The target is a DUF4375 domain-containing protein from Pseudoalteromonas ulvae, or possibly one domain of it: MYNSSAPSWLYEGSADYLAYEALLSLQSIPQSHYDFFLSTQYEECESALKQKALNNVDNTEYFFAAYSCGRIIFHAMSYQFNENDQFDFWNKLVRSSPVSGYSIEEFKNLITTNSKTNKLYDDFKKVTTSEQYALGAFRMLVGSIDIISTKK

The starting design is a minibinder of 63 residues: MEELLKRIEGYPPEEVIEELIEYIRENRDPEAIIYLFKYLRREGLIDPDVYDEILERLKEALR

Backbone model:
Amino acid sequence: MYNSSAPSWLYEGSADYLAYEALLSLQSIPQSHYDFFLSTQYEECESALKQKALNNVDNTEYFFAAYSCGRIIFHAMSYQFNENDQFDFWNKLVRSSPVSGYSIEEFKNLITTNSKTNKLYDDFKKVTTSEQYALGAFRMLVGSIDIISTKK
Amino acid sequence: MEELLKRIEGYPPEEVIEELIEYIRENRDPEAIIYLFKYLRREGLIDPDVYDEILERLKEALR
């Protein structure tokens, strides 16, 4: 079962990320499909963060952001943690977390102990906790890494 | 896939996995692949070793 103390965006977002990474690995979808999906998820996340910080979407009409924002944050952290093995972050998170699910504390520990992901930590905190700054921080977090095409 | 999901409702997880892998082998359906991984996560059955094993089984099924 899953860790009930983990925020929904961590639990739901990681599941979406892993499923779509599996599709690419299996060559069941082309890269262009994946890129378009990711771009769509970015836009959905932005729309929610105009209204809510990510930790506050549960039980609201913005719960879809647990999926869209969560997967992008998880993708960003996974990529920055080890761009040569994007499952490395997840491996370490799962092995350091309770059997039933993820620990938000271990998620934060992994981010802050790696110099590349640590650079994203302040923006991550704003995305999850700050109604005023969440959207801008999300844009900064994603814009500082090369995982989403914003070109037309 | 709706008929499959109705049929396997209430099956133990190991049987659900087998049915979904067989369905994926027969239909090469990306949505079924997504469903399988989300099912494993929802049931608390996925970790890095299981993930790699399922990927290898799916690679074989889709060969």

The site spans two helical stretches of the target, Y11 to L26 and F87 to R95, plus nearby loops. The binder's third helix lies along the first stretch, its fourth helix reaches both, and I46 sits in the loop between those helices. Structures and outcomes here all come from a prediction model, with nothing measured in the lab. Each step mutates the best design so far, called the template.

What happens with R41Q/L58H, one mutation in each contacting helix?

The model finds this variant less likely to bind, so the template stays. R41 rests against the target's Y11 and A15, with a backbone hydrogen bond to Y11, while L58 meets the target's L26. In the variant the binder sits differently: Q41 has no lasting partner and H58 only grazes the target's V99.

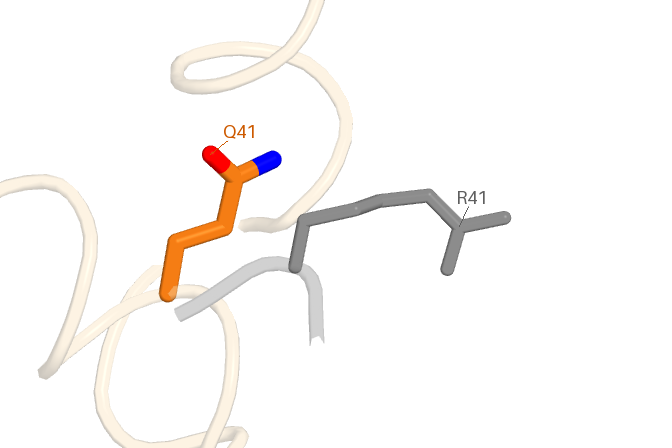
R41Q, with the old binder laid onto the new pose; close-ups show old side chains in gray, new ones in orange and target residues in blue, though none is near enough here. Only one of the repeated predictions is pictured each time, with dashes for its possible hydrogen bonds; only those that persist from model to model count as bonds in the text.

How does the binder's loop take I46V/D47E?

Binding becomes far less likely, by the model. In the template I46 leans on the target's W90, and D47 brushes its W90 and V94. Each mutation changes a side chain by just one carbon, yet the variant cannot be placed reliably. A shorter reach toward the tryptophan may be the cause, though the two mutations are not separated.

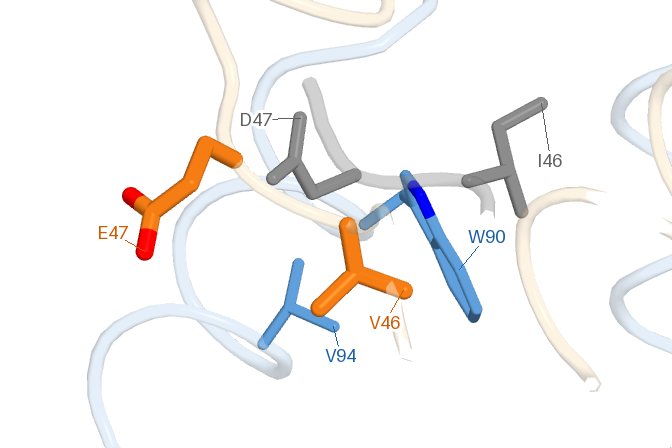
I46V/D47E beside the target's W90 and V94.

What does P48F/L55M do in the fourth helix?

It leaves the design much less likely to bind in the prediction. P48 fits against the target's W90, N91 and V94, and L55 against its A22 and L26. Both replacements are hydrophobic, but no dependable complex emerges, which suggests that shape matters at one or both positions.

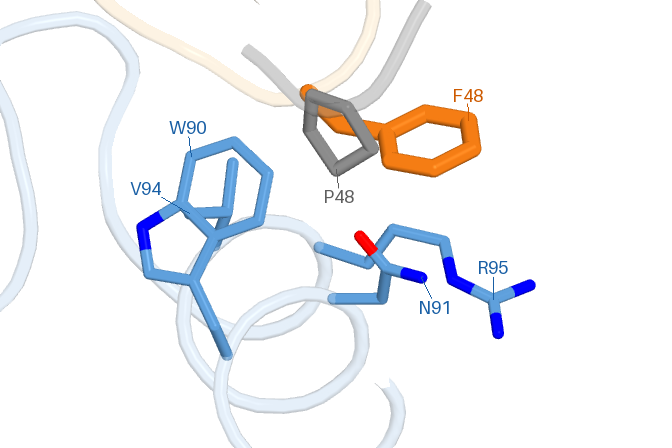
P48F with the target's W90, N91, V94 and R95.

And F37M/L62V?

The predicted chance of binding falls sharply. F37 covers the target's A19 and A22, whose small side chains leave room for a flat ring, and L62 touches the target's L26. Trading the ring for a flexible chain and shortening the leucine may loosen both fits, but the variant's position is too uncertain to tell.

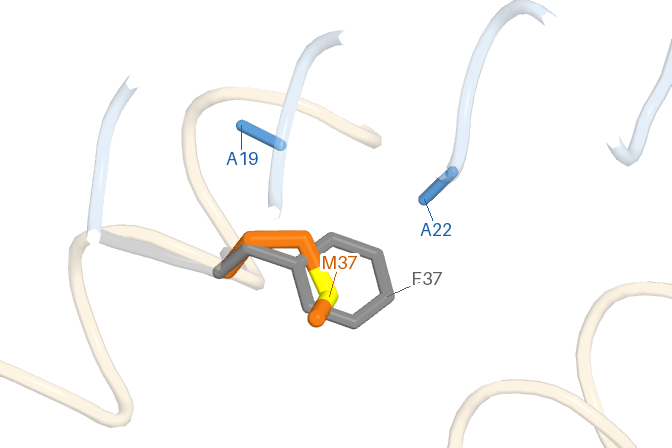
F37M facing the target's A19 and A22.

How does R42W/L55I compare with the template?

It is less likely to bind, according to the model. R42 has no regular partner, and W42 only skims the target's E12. I55, branched closer to the backbone than leucine, keeps the target's A22 but loses its L26. Polar links also go: binder R41 to target Y11, binder D49 to target R95, and binder Y51 to the backbone of target A22.

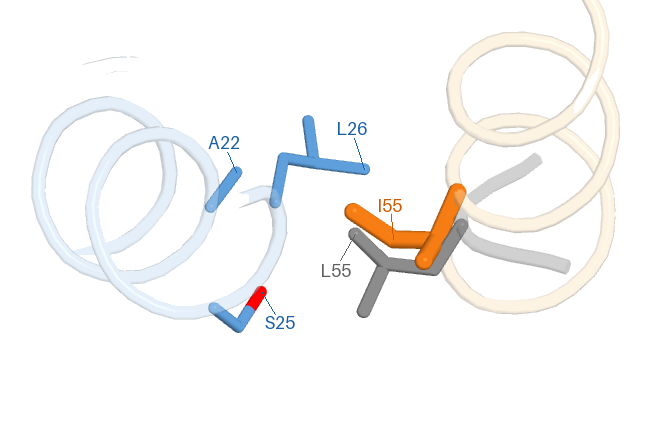
L55I near the target's A22, S25 and L26.

What comes of R42V/E43Y/P48W?

The model rates binding as less likely. In the third helix, V42 just reaches the target's M1, and position 43 stays out of the interface. W48 keeps the proline's contacts with the target's W90 and N91 but exchanges V94 for F87. The large ring finds a place, without any evident benefit in this combination.

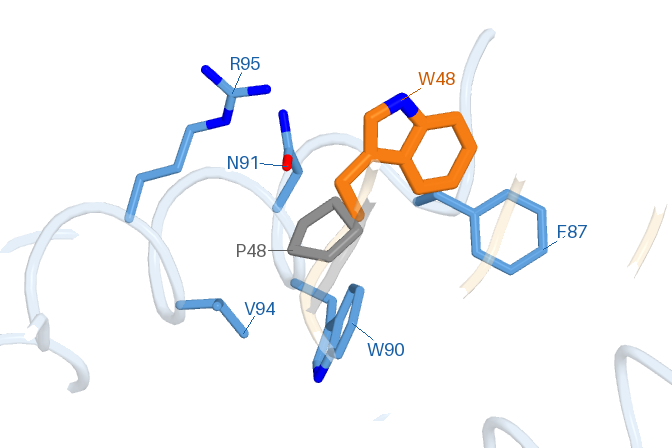
P48W among the target's F87, W90, N91, V94 and R95.

What is the effect of P30K alone?

This design is predicted to be less likely to bind. P30, early in the third helix, sits against the target's I29, whereas K30 makes only glancing contact with its L23, I29 and H33. Farther off, R41 loses its backbone hydrogen bond to the target's Y11, and Y51 no longer presses on the target's A22 and W90. The rigid proline may help seat the whole binder.

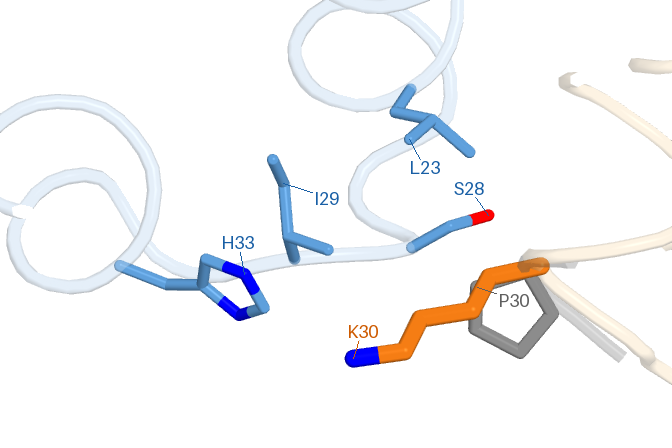
P30K with the target's L23, S28, I29 and H33.

Where does D49F/L58F lead?

It leads to a design far less likely to bind, by the model. Phenylalanine cannot reproduce the salt bridge from D49 to the target's R95, and it adds bulk where L58 meets the target's L26. Either could be costly, and there is no trustworthy arrangement of the variant to decide between them.

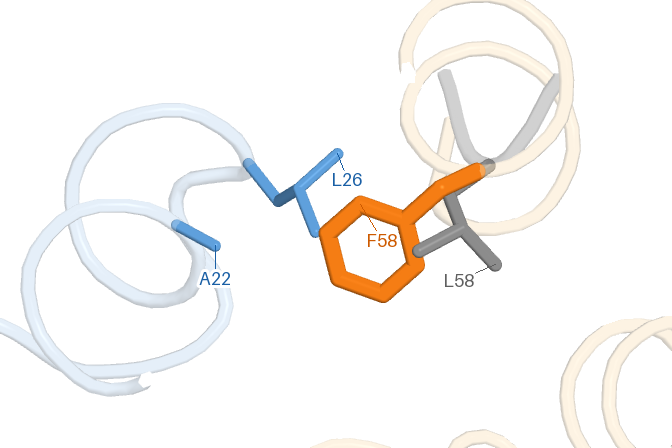
L58F by the target's A22 and L26, with the variant laid onto the template's pose.

What about P48A by itself?

The modelled likelihood of binding drops, and the binder's placement becomes uncertain. Alanine offers less surface to the target's W90, N91 and V94, and lacks proline's hold on the backbone. Since variants with larger residues here also fall behind, proline's compact, rigid ring seems suited to the start of the fourth helix.

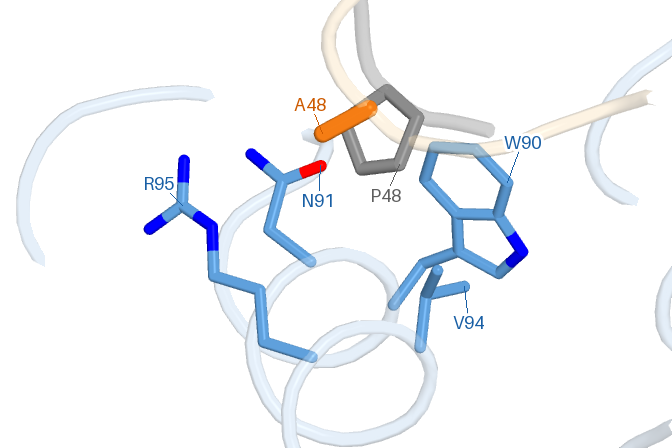
P48A opposite the target's W90, N91, V94 and R95.

How does K38P/D49G/L58T fare?

The model judges it much less likely to bind and settles on no clear complex. The mutations remove the side chains that form salt bridges with the target's D16 and R95, and shrink a hydrophobic partner of its L26. Proline and glycine also tend to destabilize helices, so several causes are plausible.

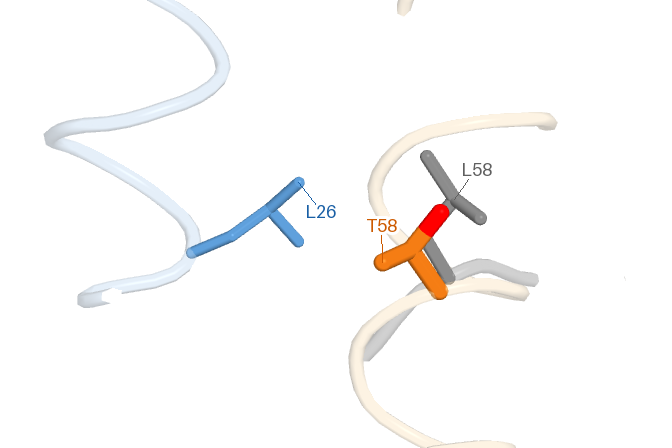
L58T near the target's L26, with the variant laid onto the template's pose.

What follows from Y51V in the fourth helix?

The design is more likely to bind, by the model, and becomes the template. Y51 contacts the target's L18, A22, F87 and W90 and hydrogen bonds to the backbone of L18 and A22; V51 keeps only W90. However, binder F37 and I46 now reach the target's L18, and binder G44 forms a backbone hydrogen bond with the target's M1. Removing the bulky ring may let the binder settle better overall, even though I33 and L55 leave the target's L26 and R41 loses its bond to the target's Y11.

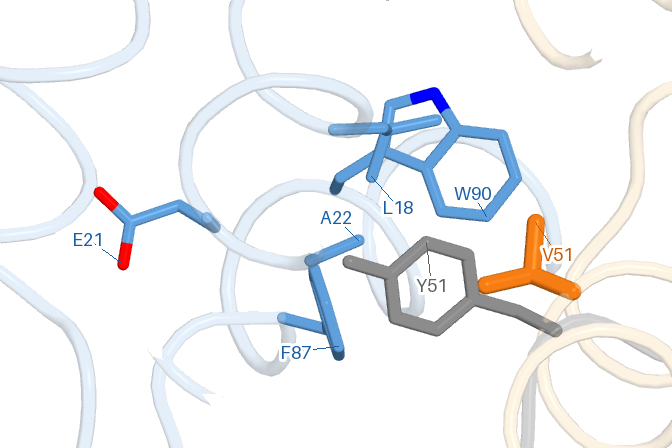
Y51V with the target's L18, E21, A22, F87 and W90.

With V51 in place, what does R41H/G44L change?

It raises the predicted chance of binding, and both mutations are carried forward. R41 lies against the target's Y2, Y11, E12 and A15, forming a salt bridge with E12. H41 keeps Y11 and A15 and hydrogen bonds to the target's S14 and Y102, hydroxyl partners that suit its ring nitrogens. In the loop, L44 gives up the glycine's bond to the target's M1 and rests on its Y2, S100 and G101. Binder K38 also settles against the target's D16 and A19, while some contacts lapse, including binder P30 with target I29. Either mutation could account for the gain.

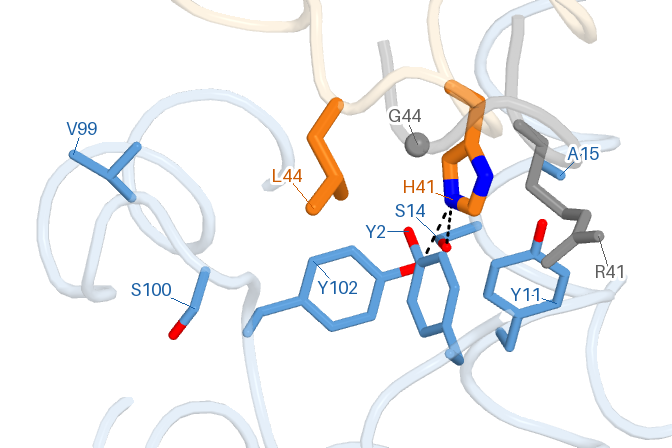
R41H/G44L amid the target's Y2, Y11, S14, A15, V99, S100 and Y102.

How does this template respond to I8V/I46L/D47N?

Binding is less likely in the model's estimate. Position 8, in the first helix, has no lasting target contact either way, and N47 drops a faint touch on the target's V94. L46 retains the target's W90 and V94 but misses its Y102, hinting that isoleucine's branching fits this spot better.

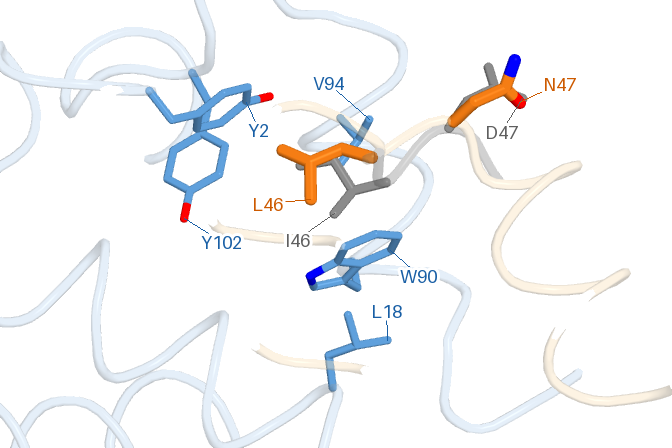
I46L/D47N with the target's Y2, L18, W90, V94 and Y102.

What does I34M do in the third helix?

It lowers the computed likelihood of binding. I34 touches the target's Y20 and L23, while M34 shifts to its A19 and Y20. Binder H41 gains packing against the target's L18 and Y102 but loses the hydrogen bond to its S14. The stiffer isoleucine may hold the helix in a better position.

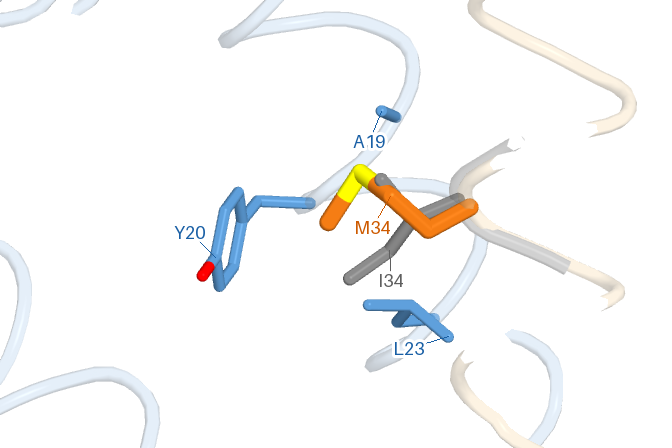
I34M against the target's A19, Y20 and L23.

And the step L44M/D52Q/K59R?

The model finds this design more likely to bind, so it takes over as the template. M44 replaces leucine's firmer contacts with light touches on the target's Y11 and its loop from V99 to Y102. Q52 grazes the target's F87, where D52 has no partner. K59 lies on the target's L26, whereas R59 hydrogen bonds to its S25. That bond is a plausible contributor, but no variant isolates it.

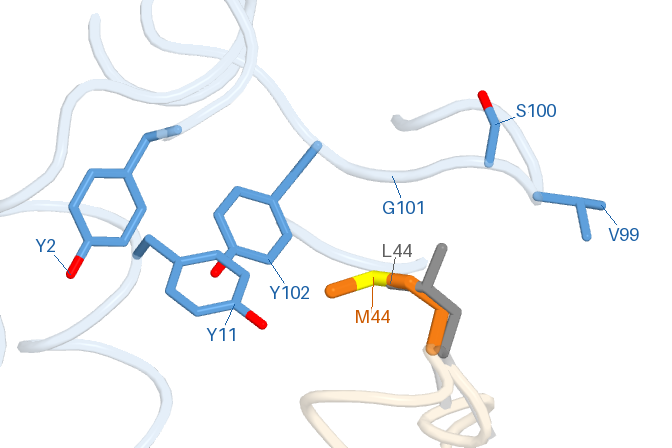
L44M beside the target's Y2, Y11, V99, S100, G101 and Y102.

What if the loop then takes M44A?

The result is less likely to bind, by the model. Of the methionine's light contacts, A44 keeps only the target's S100. Binder H41 loses the target's S14, K38 its A19 and I46 its V94, although D49 regains the salt bridge to the target's R95. A long side chain may help position the binder even without packing tightly.

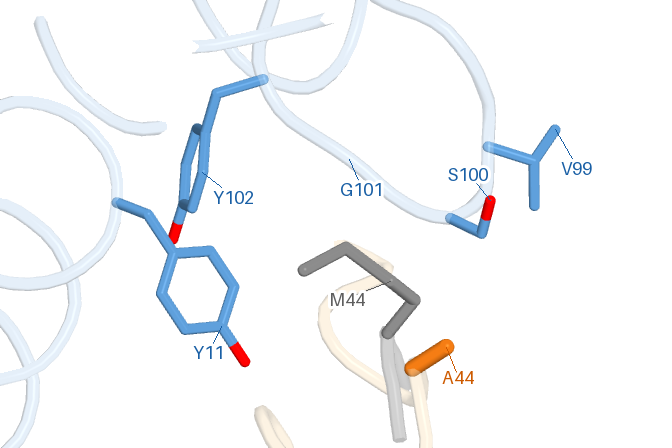
M44A near the target's Y11, V99, S100, G101 and Y102.

How does the charge reversal R42E turn out?

It makes predicted binding far less likely. Both side chains merely brush the target's Y11, and the shifts elsewhere resemble those with M44A, so contacts do not explain the size of the drop. One possibility is that a negative charge is unwelcome near a target helix carrying E12 and D16.

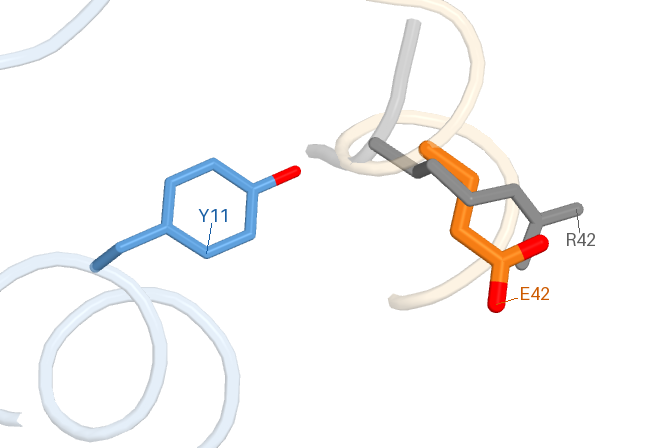
R42E next to the target's Y11.

What does I34E/F37L/I46V bring?

By the model, this variant is much less likely to bind. I34 spans the target's A19, Y20 and L23, but charged E34 keeps only Y20. L37 retains the phenylalanine's partners, while V46 holds the target's W90 and loses its V94 and Y102. Thinner hydrophobic coverage is a reasonable explanation, though no single mutation can be blamed.

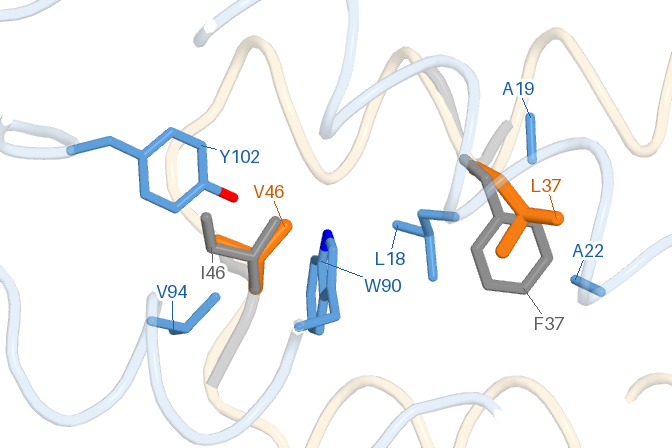
F37L/I46V with the target's L18, A19, A22, W90, V94 and Y102.

Which design comes out best?

It carries R41H/G44M/Y51V/D52Q/K59R, has a confidently modelled interface, and is predicted to be far more likely to bind than the start: MEELLKRIEGYPPEEVIEELIEYIRENRDPEAIIYLFKYLHREMLIDPDVVQEILERLREALR

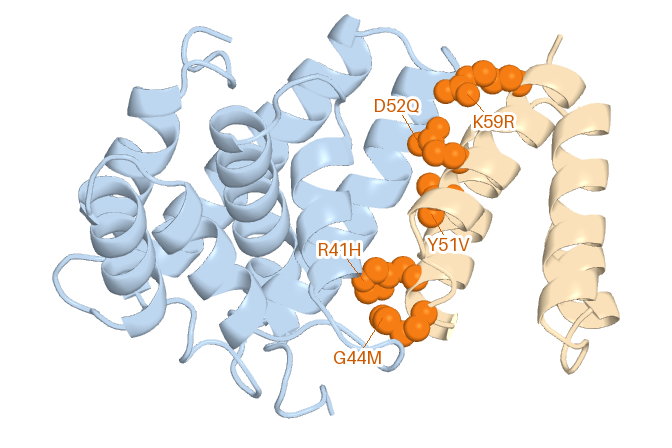
The whole final complex, with the target in pale blue, the binder in pale orange and the side chains that differ from the start as orange spheres.

So what does this target want from a binder?

The predictions favor a closely fitted hydrophobic face. Binder I33, I34 and F37 cover the target's helix from L18 to L26, joined by binder L55 and L58 around L26. Against the target's stretch from W90 to R95, they favor isoleucine at binder position 46, proline at 48 and valine over tyrosine at 51, with methionine over alanine at 44 beside the target's loop.

Polar contacts complete the modelled interface: binder K38 with target D16, binder H41 with target S14 and Y102, and binder R59 with target S25, though none is tested alone. Single mutations argue against lysine at binder position 30, methionine at 34, alanine at 44 or 48, and especially glutamate at 42. Less directly, the combined steps suggest avoiding a shorter residue at 46, aromatic bulk at 48, charge on the hydrophobic face and helix breakers within the contacting helices.